# Side-chain requirements of a minibinder against a WYL domain protein

The site on this WYL domain-containing protein from Actinomycetes poses a mixed chemical problem. A largely hydrophobic helix lies near β-strands, so a binder must cover nonpolar side chains while accommodating charged neighbors and exposed backbone groups.

Target sequence: MRWVIDAVAKVTIDAPVDGLEPIDSPVVNIGVLGELARACLLGRRVEFKHSQRNGATKDRRVDPLAMVNTVRRWYLVAFDVDTDDWQTYRVDRISDVAVSQMPIRSHTFPGPSVDEWVTRQLSAGWQQVTATVRVHATVDTVQRWVAPAWGAIEQETTRTTIVHAGAESYESIARWLLLLQADIEVLEPNELRTAFVHVAQQAARAAQPG

Starting 70-residue minibinder: SEEYELAVLIQREGDIDNILVLVMKKNGKVVYMRKYRVDRSDPESRRRLEEIRREIREIARRYGVELRRR

This is the structural model for those sequences.
Amino acid sequence: MRWVIDAVAKVTIDAPVDGLEPIDSPVVNIGVLGELARACLLGRRVEFKHSQRNGATKDRRVDPLAMVNTVRRWYLVAFDVDTDDWQTYRVDRISDVAVSQMPIRSHTFPGPSVDEWVTRQLSAGWQQVTATVRVHATVDTVQRWVAPAWGAIEQETTRTTIVHAGAESYESIARWLLLLQADIEVLEPNELRTAFVHVAQQAARAAQPG
Amino acid sequence: SEEYELAVLIQREGDIDNILVLVMKKNGKVVYMRKYRVDRSDPESRRRLEEIRREIREIARRYGVELRRR
Repeated sequence: MRWVIDAVAKVTIDAPVDGLEPIDSPVVNIGVLGELARACLLGRRVEFKHSQRNGATKDRRVDPLAMVNTVRRWYLVAFDVDTDDWQTYRVDRISDVAVSQMPIRSHTFPGPSVDEWVTRQLSAGWQQVTATVRVHATVDTVQRWVAPAWGAIEQETTRTTIVHAGAESYESIARWLLLLQADIEVLEPNELRTAFVHVAQQAARAAQPG
Repeated sequence: SEEYELAVLIQREGDIDNILVLVMKKNGKVVYMRKYRVDRSDPESRRRLEEIRREIREIARRYGVELRRR
């Protein structure tokens, strides 16, 4: 029997289980996540390899601050001691984690609060493209699925919501919006319409026997 | 008044279930973590999983997180 745990707050069950994986939710190595969480809890310096989009890896040495789970992805917020700057790392791109016995150093925090800074960094780090869509669902329903880092939400009617989305690509926006399981109308731009067509073609090919 | 998030992650490798329990403040600061390893080939695995489930419920209660069934 698979473990199913209920929670009121954000609960992530991210496991390689029998059945379908979410299309836009990369599998997170639970060992990696656990070591990063332990380092955050204990206030310890961490070394790891971080994968770039082109497949290249870089060695990182960081003082971890926080872990954030939003829009089905895990992030590490940490001070990179080699670049002398705060960074946000996708945990699914982290490997070879080594938690040091060295305590983290005190670092000047760049904003008025950790909450505001984390929200701003996630927004800035994700938005290479933007789009505007109408979702045929209530604002309360859409708010459940859309973290502030992904975009702004405004109520249009009692039954429709406008989403101002941002992500690293139009394909990412399209895949994410499909998780809402609601009717969606693309208002702008046409590149998002094209991305939806591409995603639909991928789904159709997957359904073909040969 | 202070809000917490609880995450329970389960990852299966062969007969081994690796379970990670995290509690974080709303700003992502980790305040609790626990790891469990359950070998499903062990005849005691059912009992151990029930014990872990009880511990997770207690942790949720401690931090005021209401659990919902999935």

All structures and binding outcomes here come from computation rather than experiment. Each mutant is built from, and compared with, the best design so far, called the template.

The starting binder lays three strands across the target's helical residues I30 to L41 and its strand residues M67 and W74. Binder Q11 and G28 hydrogen-bond to the target backbone, and binder K35 forms a salt bridge with target E35.

## 1. G28E

The G28E mutant is predicted to bind more weakly than the template. Binder G28, in the third strand, makes a backbone hydrogen bond with target M67, whereas the mutant has no reliable docked position. A long, charged side chain may be hard to accommodate where the backbones meet. The template stands.

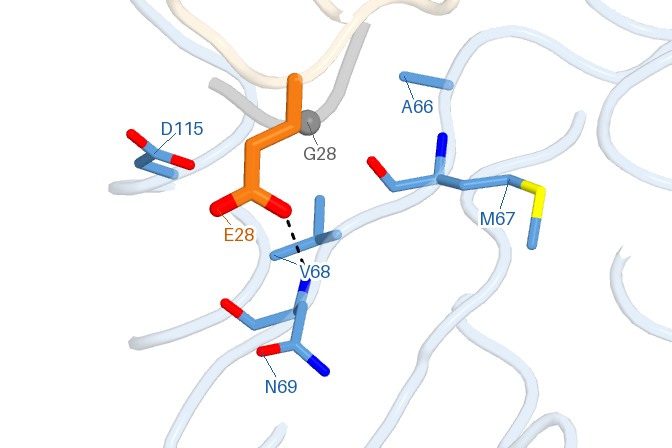
G28E near target A66, M67, V68 and D115, with the old side chain gray, the new one orange and target residues blue. Throughout, dashed lines are the polar contacts of just the one model drawn; the text goes by what most predictions agree on, which may be fewer bonds.

## 2. L9I

With L9I, predicted binding improves. Both side chains pack from the first strand against target I30, L33 and W74, but the binder shifts and its N18 gains contact with I30. Isoleucine is β-branched and suits strands, so it may present a better shape to the same hydrophobic patch. L9I enters the template.

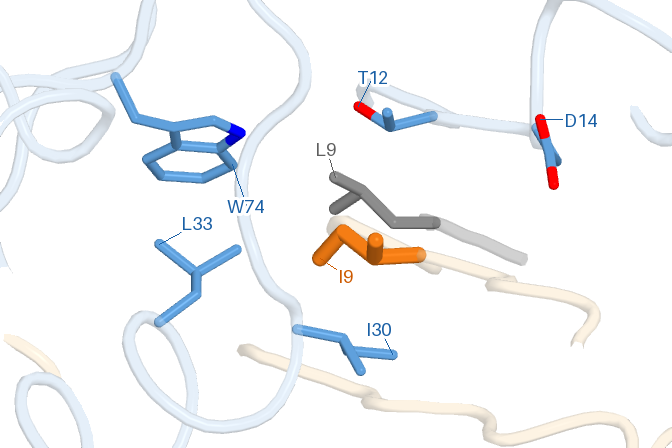
L9I with target I30, L33 and W74.

## 3. G28S and K29Y

According to the model, G28S with K29Y increases binding. In the third strand, S28 keeps the backbone bond to target M67 and adds contact with V114. Where K29 only grazes target L65 and A66, Y29 packs against both and V114, plausibly because a broad ring covers nonpolar surface well. The binder shifts: its E5 gains target K10 and its M33 gains L41, while its V30 loses M67. Both mutations are retained, with their contributions unresolved.

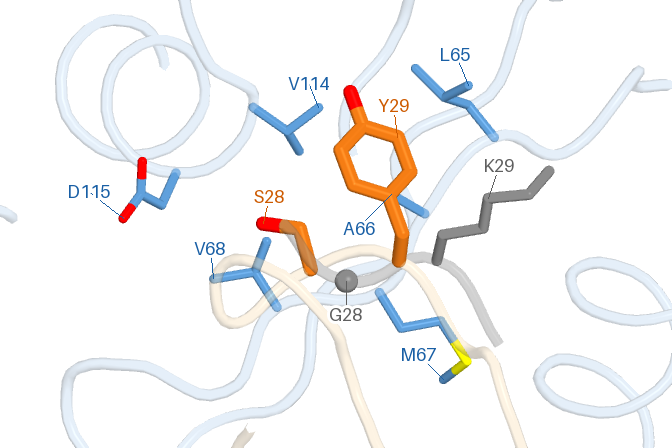
G28S and K29Y with target L65, A66, M67 and V114.

## 4. R48V

R48V is expected to lower affinity sharply. Binder R48 sits in the helix without persistent target contact, yet the mutant cannot be docked with confidence. Contacts do not explain this, although valine's poor helix propensity could disturb the fold. The mutation is discarded.

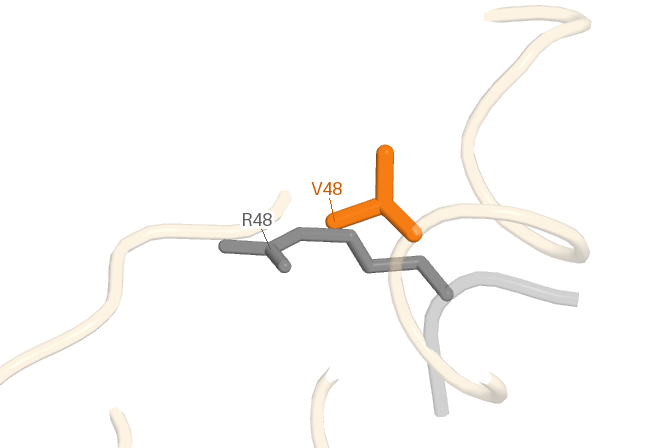
R48V, with no target residue close enough to be drawn.

## 5. L22I and Y29A

Relative to the template, L22I with Y29A appears to strongly disfavor complex formation. In the second strand, L22 packs on target A37 and W74, but I22 reaches only A37. A29 merely brushes target A66, giving up tyrosine's packing on L65, A66 and V114. The binder shifts, altering other contacts too. Either loss of hydrophobic coverage could be responsible, and neither mutation is kept.

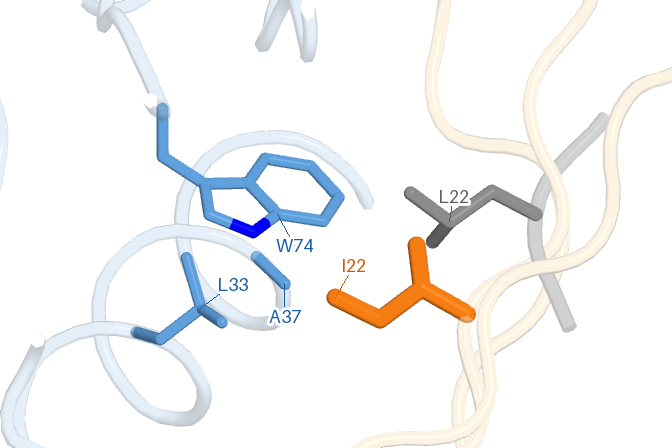
L22I with target L33, A37 and W74.

## 6. L6Y

L6Y rates as a large loss for predicted binding. In the template, L6 of the first strand makes a backbone hydrogen bond with target V11, while Y6 holds no steady contact. Binder M33 also loses target A37 and L41. The bulkier ring may displace the strand and, with it, the rest of the binder. Leucine stays.

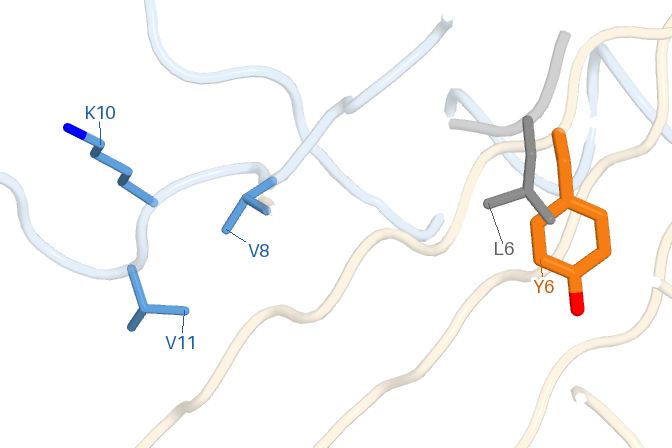
L6Y with target V8, K10 and V11.

## 7. N18M and S28E

The N18M/S28E mutant is modelled as a much weaker binder. In the template, N18 of the second strand touches target I30, and S28 engages M67 and V114. The mutant has no dependable placement. The result echoes G28E and points toward glutamate at 28, though N18M may contribute. Both are dropped.

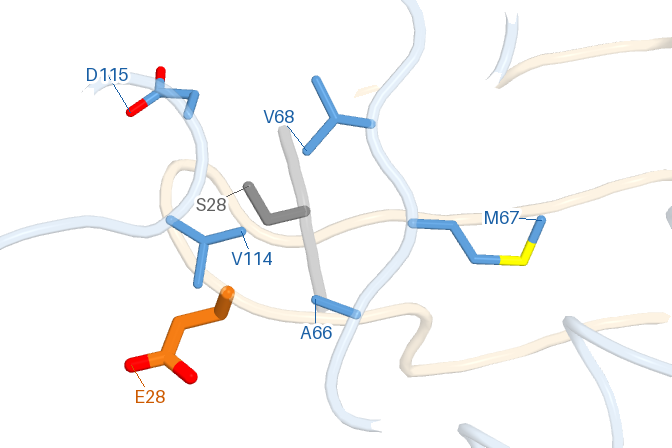
S28E, laid onto the template's pose, near target A66, M67, V114 and D115.

## 8. I19W and K26E

Introducing I19W and K26E improves predicted binding. Second-strand position 19 only skims target I30 with either side chain. Loop residue K26 has marginal contact with target D115, and E26 has no stable partner. The binder shifts, but these contacts do not account for the gain or assign it to either mutation. Both are carried forward.

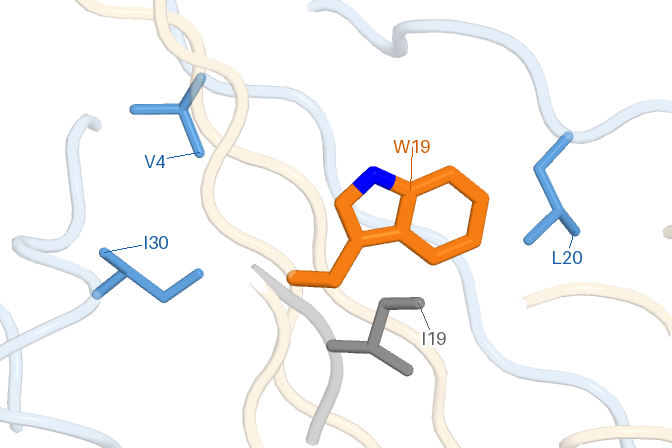
I19W with target V4, L20 and I30.

## 9. I10Q and L20M

The model indicates that I10Q with L20M greatly decreases binding. First-strand I10 packs on target I5, a contact that polar Q10 loses. Second-strand L20 covers target I30, L33 and G34, whereas M20 meets W74 instead in a shifted complex. Leaving the helix suggests that flexible methionine may fit it less well, but I10Q confounds the comparison. The template is unchanged.

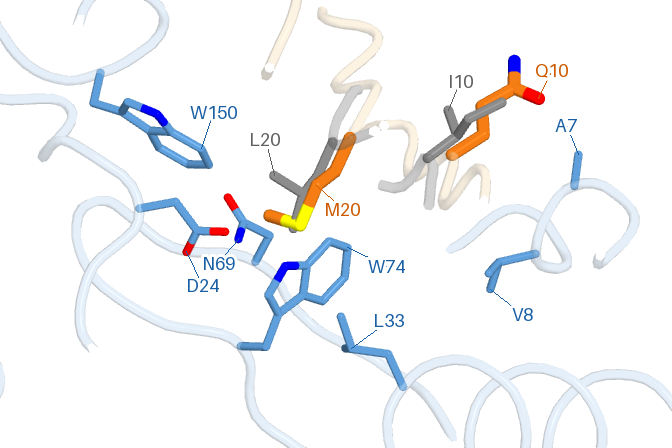
I10Q and L20M, with the old binder laid onto the new pose, near target A7, V8, L33 and W74.

## 10. V30P

V30P is expected to reduce affinity substantially. Third-strand V30 packs on target A37, C40 and L41, and proline loses L41. As the binder shifts, its A7 and I9 leave target W74 and its L22 leaves A37. Proline lacks an amide hydrogen and restricts the backbone, so strand distortion is a likely cause. Valine is retained.

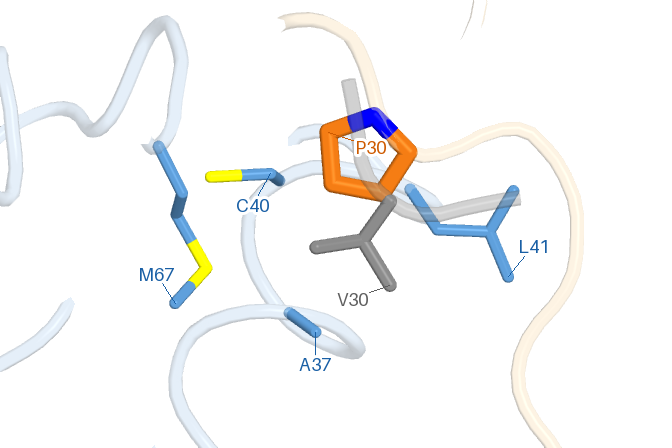
V30P with target A37, C40, L41 and M67.

## 11. L20Q and S28M

L20Q with S28M seems to weigh heavily against complex formation. No convincing complex is modelled to replace the template's contacts, from L20 to target I30, L33 and G34 and from S28 to M67 and V114. Glutamine brings a polar amide to a nonpolar patch, and methionine may crowd the backbone pairing. Either could suffice, and neither is adopted.

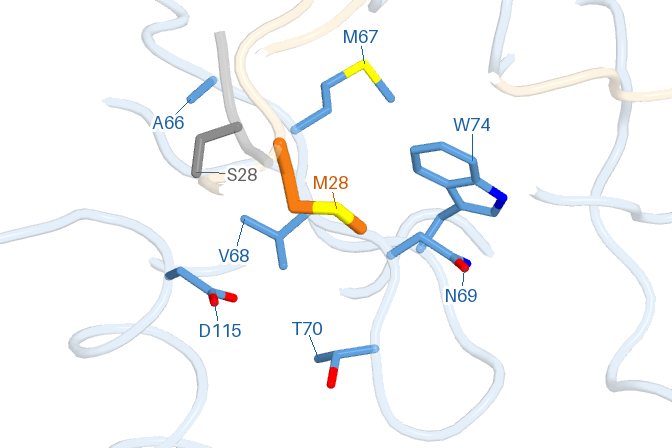
S28M, laid onto the template's pose, near target M67, V68, N69 and W74.

## 12. V8M and S28D

V8M with S28D counts as a major setback for predicted binding. First-strand V8 has no lasting target contact, while S28 bonds to the backbone of target M67. The mutant's placement is again uncertain. Aspartate may be too large or be repelled by target D115, although an effect of V8M cannot be excluded. The template stands.

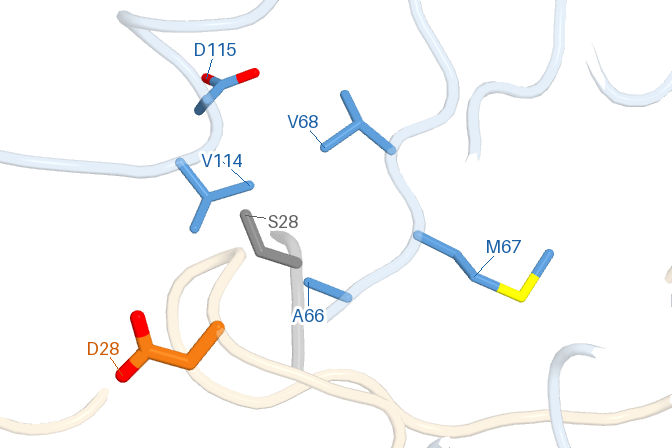
S28D, laid onto the template's pose, near target M67, V114 and D115.

## 13. A7L and R57K

The A7L/R57K mutant is predicted to bind about as well as the template. First-strand position 7 packs on target W74 with either residue, and helical position 57 stays off the interface. After a shift, binder I9 loses target L33 and W74, and binder L22 loses A37. The larger leucine may offset those losses. Neither mutation is kept.

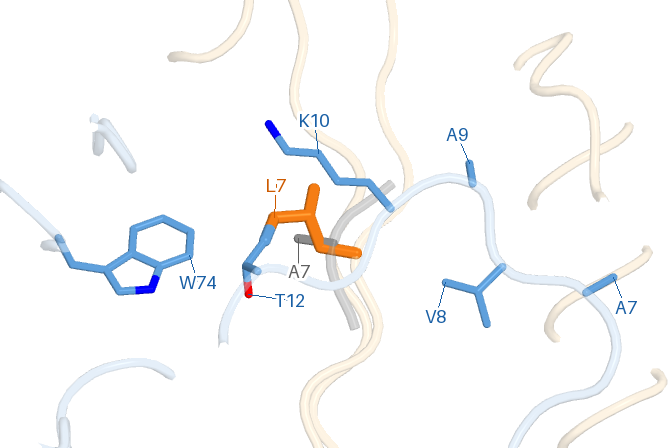
A7L with target K10, T12 and W74.

## 14. W19I and Y29K

When W19I and Y29K restore the starting residues, predicted binding is severely impaired. Position 19 still only skims target I30. K29 brushes target A66 alone, losing the ring's packing on L65, A66 and V114, and the binder shifts. Together with the mutant containing Y29A, this suggests that tyrosine matters, though neither mutant isolates it. W19 and Y29 remain.

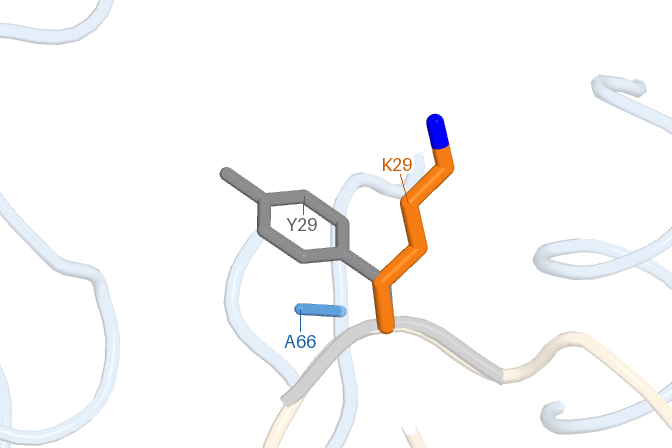
Y29K, with the old binder laid onto the new pose, beside target A66.

## 15. Q11K and E66S

In the model, Q11K with E66S markedly decreases binding. First-strand Q11 hydrogen-bonds to the backbone of target V28 and I30 and packs on I30, while loop residue E66 has no regular partner. The mutant finds no well-defined position. Glutamine's amide both donates and accepts hydrogen bonds, whereas lysine's amine only donates, making Q11K the likelier cause. Both are discarded.

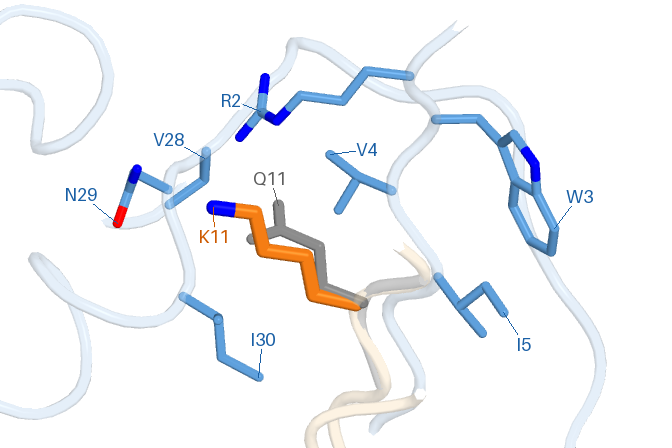
Q11K, laid onto the template's pose, near target V28, N29 and I30.

## 16. R68A

R68A is expected to leave affinity essentially intact. Neither side chain at this binder loop position contacts the target consistently. The binder shifts, but the arginine appears dispensable. With no gain, the template is unchanged.

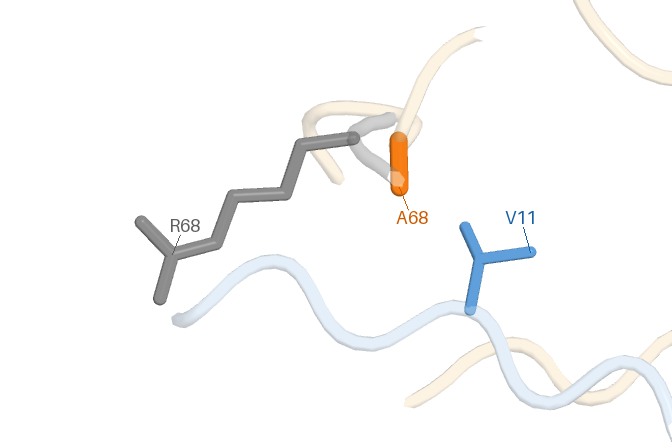
R68A, with the old binder laid onto the new pose, near target V11.

## 17. I10V and V65I

I10V with V65I seems to leave complex formation unaffected. The shorter V10 gives up target I5 and only grazes I13, D14 and A15, but binder V8 takes over contact with I5, which may compensate. Binder M33 loses target L41, and loop position 65 stays clear of the target. Neither mutation is retained.

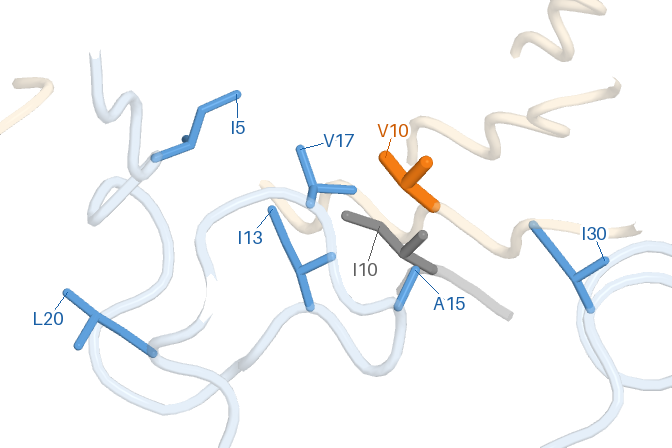
I10V with target I5, I13 and A15.

## 18. E13Q and Y32I

E13Q with Y32I amounts to a large loss in predicted binding. First-strand position 13 has no steady contact, and third-strand position 32 hardly reaches target L41, before or after mutation. The binder nevertheless shifts, separating its V30 from target C40 and its M33 from L41. The cause may be indirect, such as weaker support for the third strand. Both are dropped.

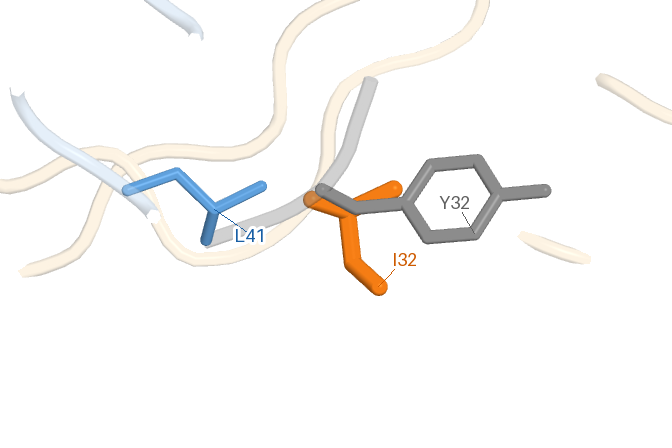
Y32I beside target L41.

## The resulting design

The best design is mutant 8, which carries L9I, I19W, K26E, G28S and K29Y. It is predicted to bind far better than the starting design, and its interface is modelled with confidence.

Final sequence: SEEYELAVIIQREGDIDNWLVLVMKENSYVVYMRKYRVDRSDPESRRRLEEIRREIREIARRYGVELRRR

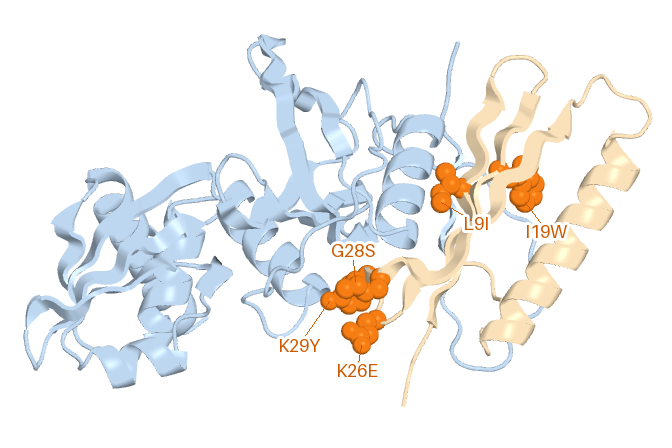
The final complex, with the target pale blue, the binder pale orange and side chains that differ from the start as orange spheres.

## What the predictions favor

The predictions favor continuous hydrophobic coverage of the target helix and W74. Binder I9 and L20 cover the I30 and L33 end, V30 and M33 reach the L41 end, and A7, I9, L22 and M24 surround W74. Isoleucine is preferred over leucine at 9, while positions 7 and 10 appear to tolerate some variation in nonpolar size.

Around this core, the favored binder has glutamine at 11 for the backbone of target V28 and I30, glycine or serine at 28 for pairing with M67, and tyrosine at 29 over L65, A66 and V114. Binder K35 retains its salt bridge with target E35, though its importance is untested. W19 and E26 are favored as a pair, without a clear structural reason.

The predictions argue against larger or acidic residues at binder position 28, proline at 30, tyrosine at 6 and valine at 48. Replacing Q11, L20, L22 or Y29 also looks risky, although that evidence comes from paired mutations. Lack of target contact does not by itself make a position safe to change.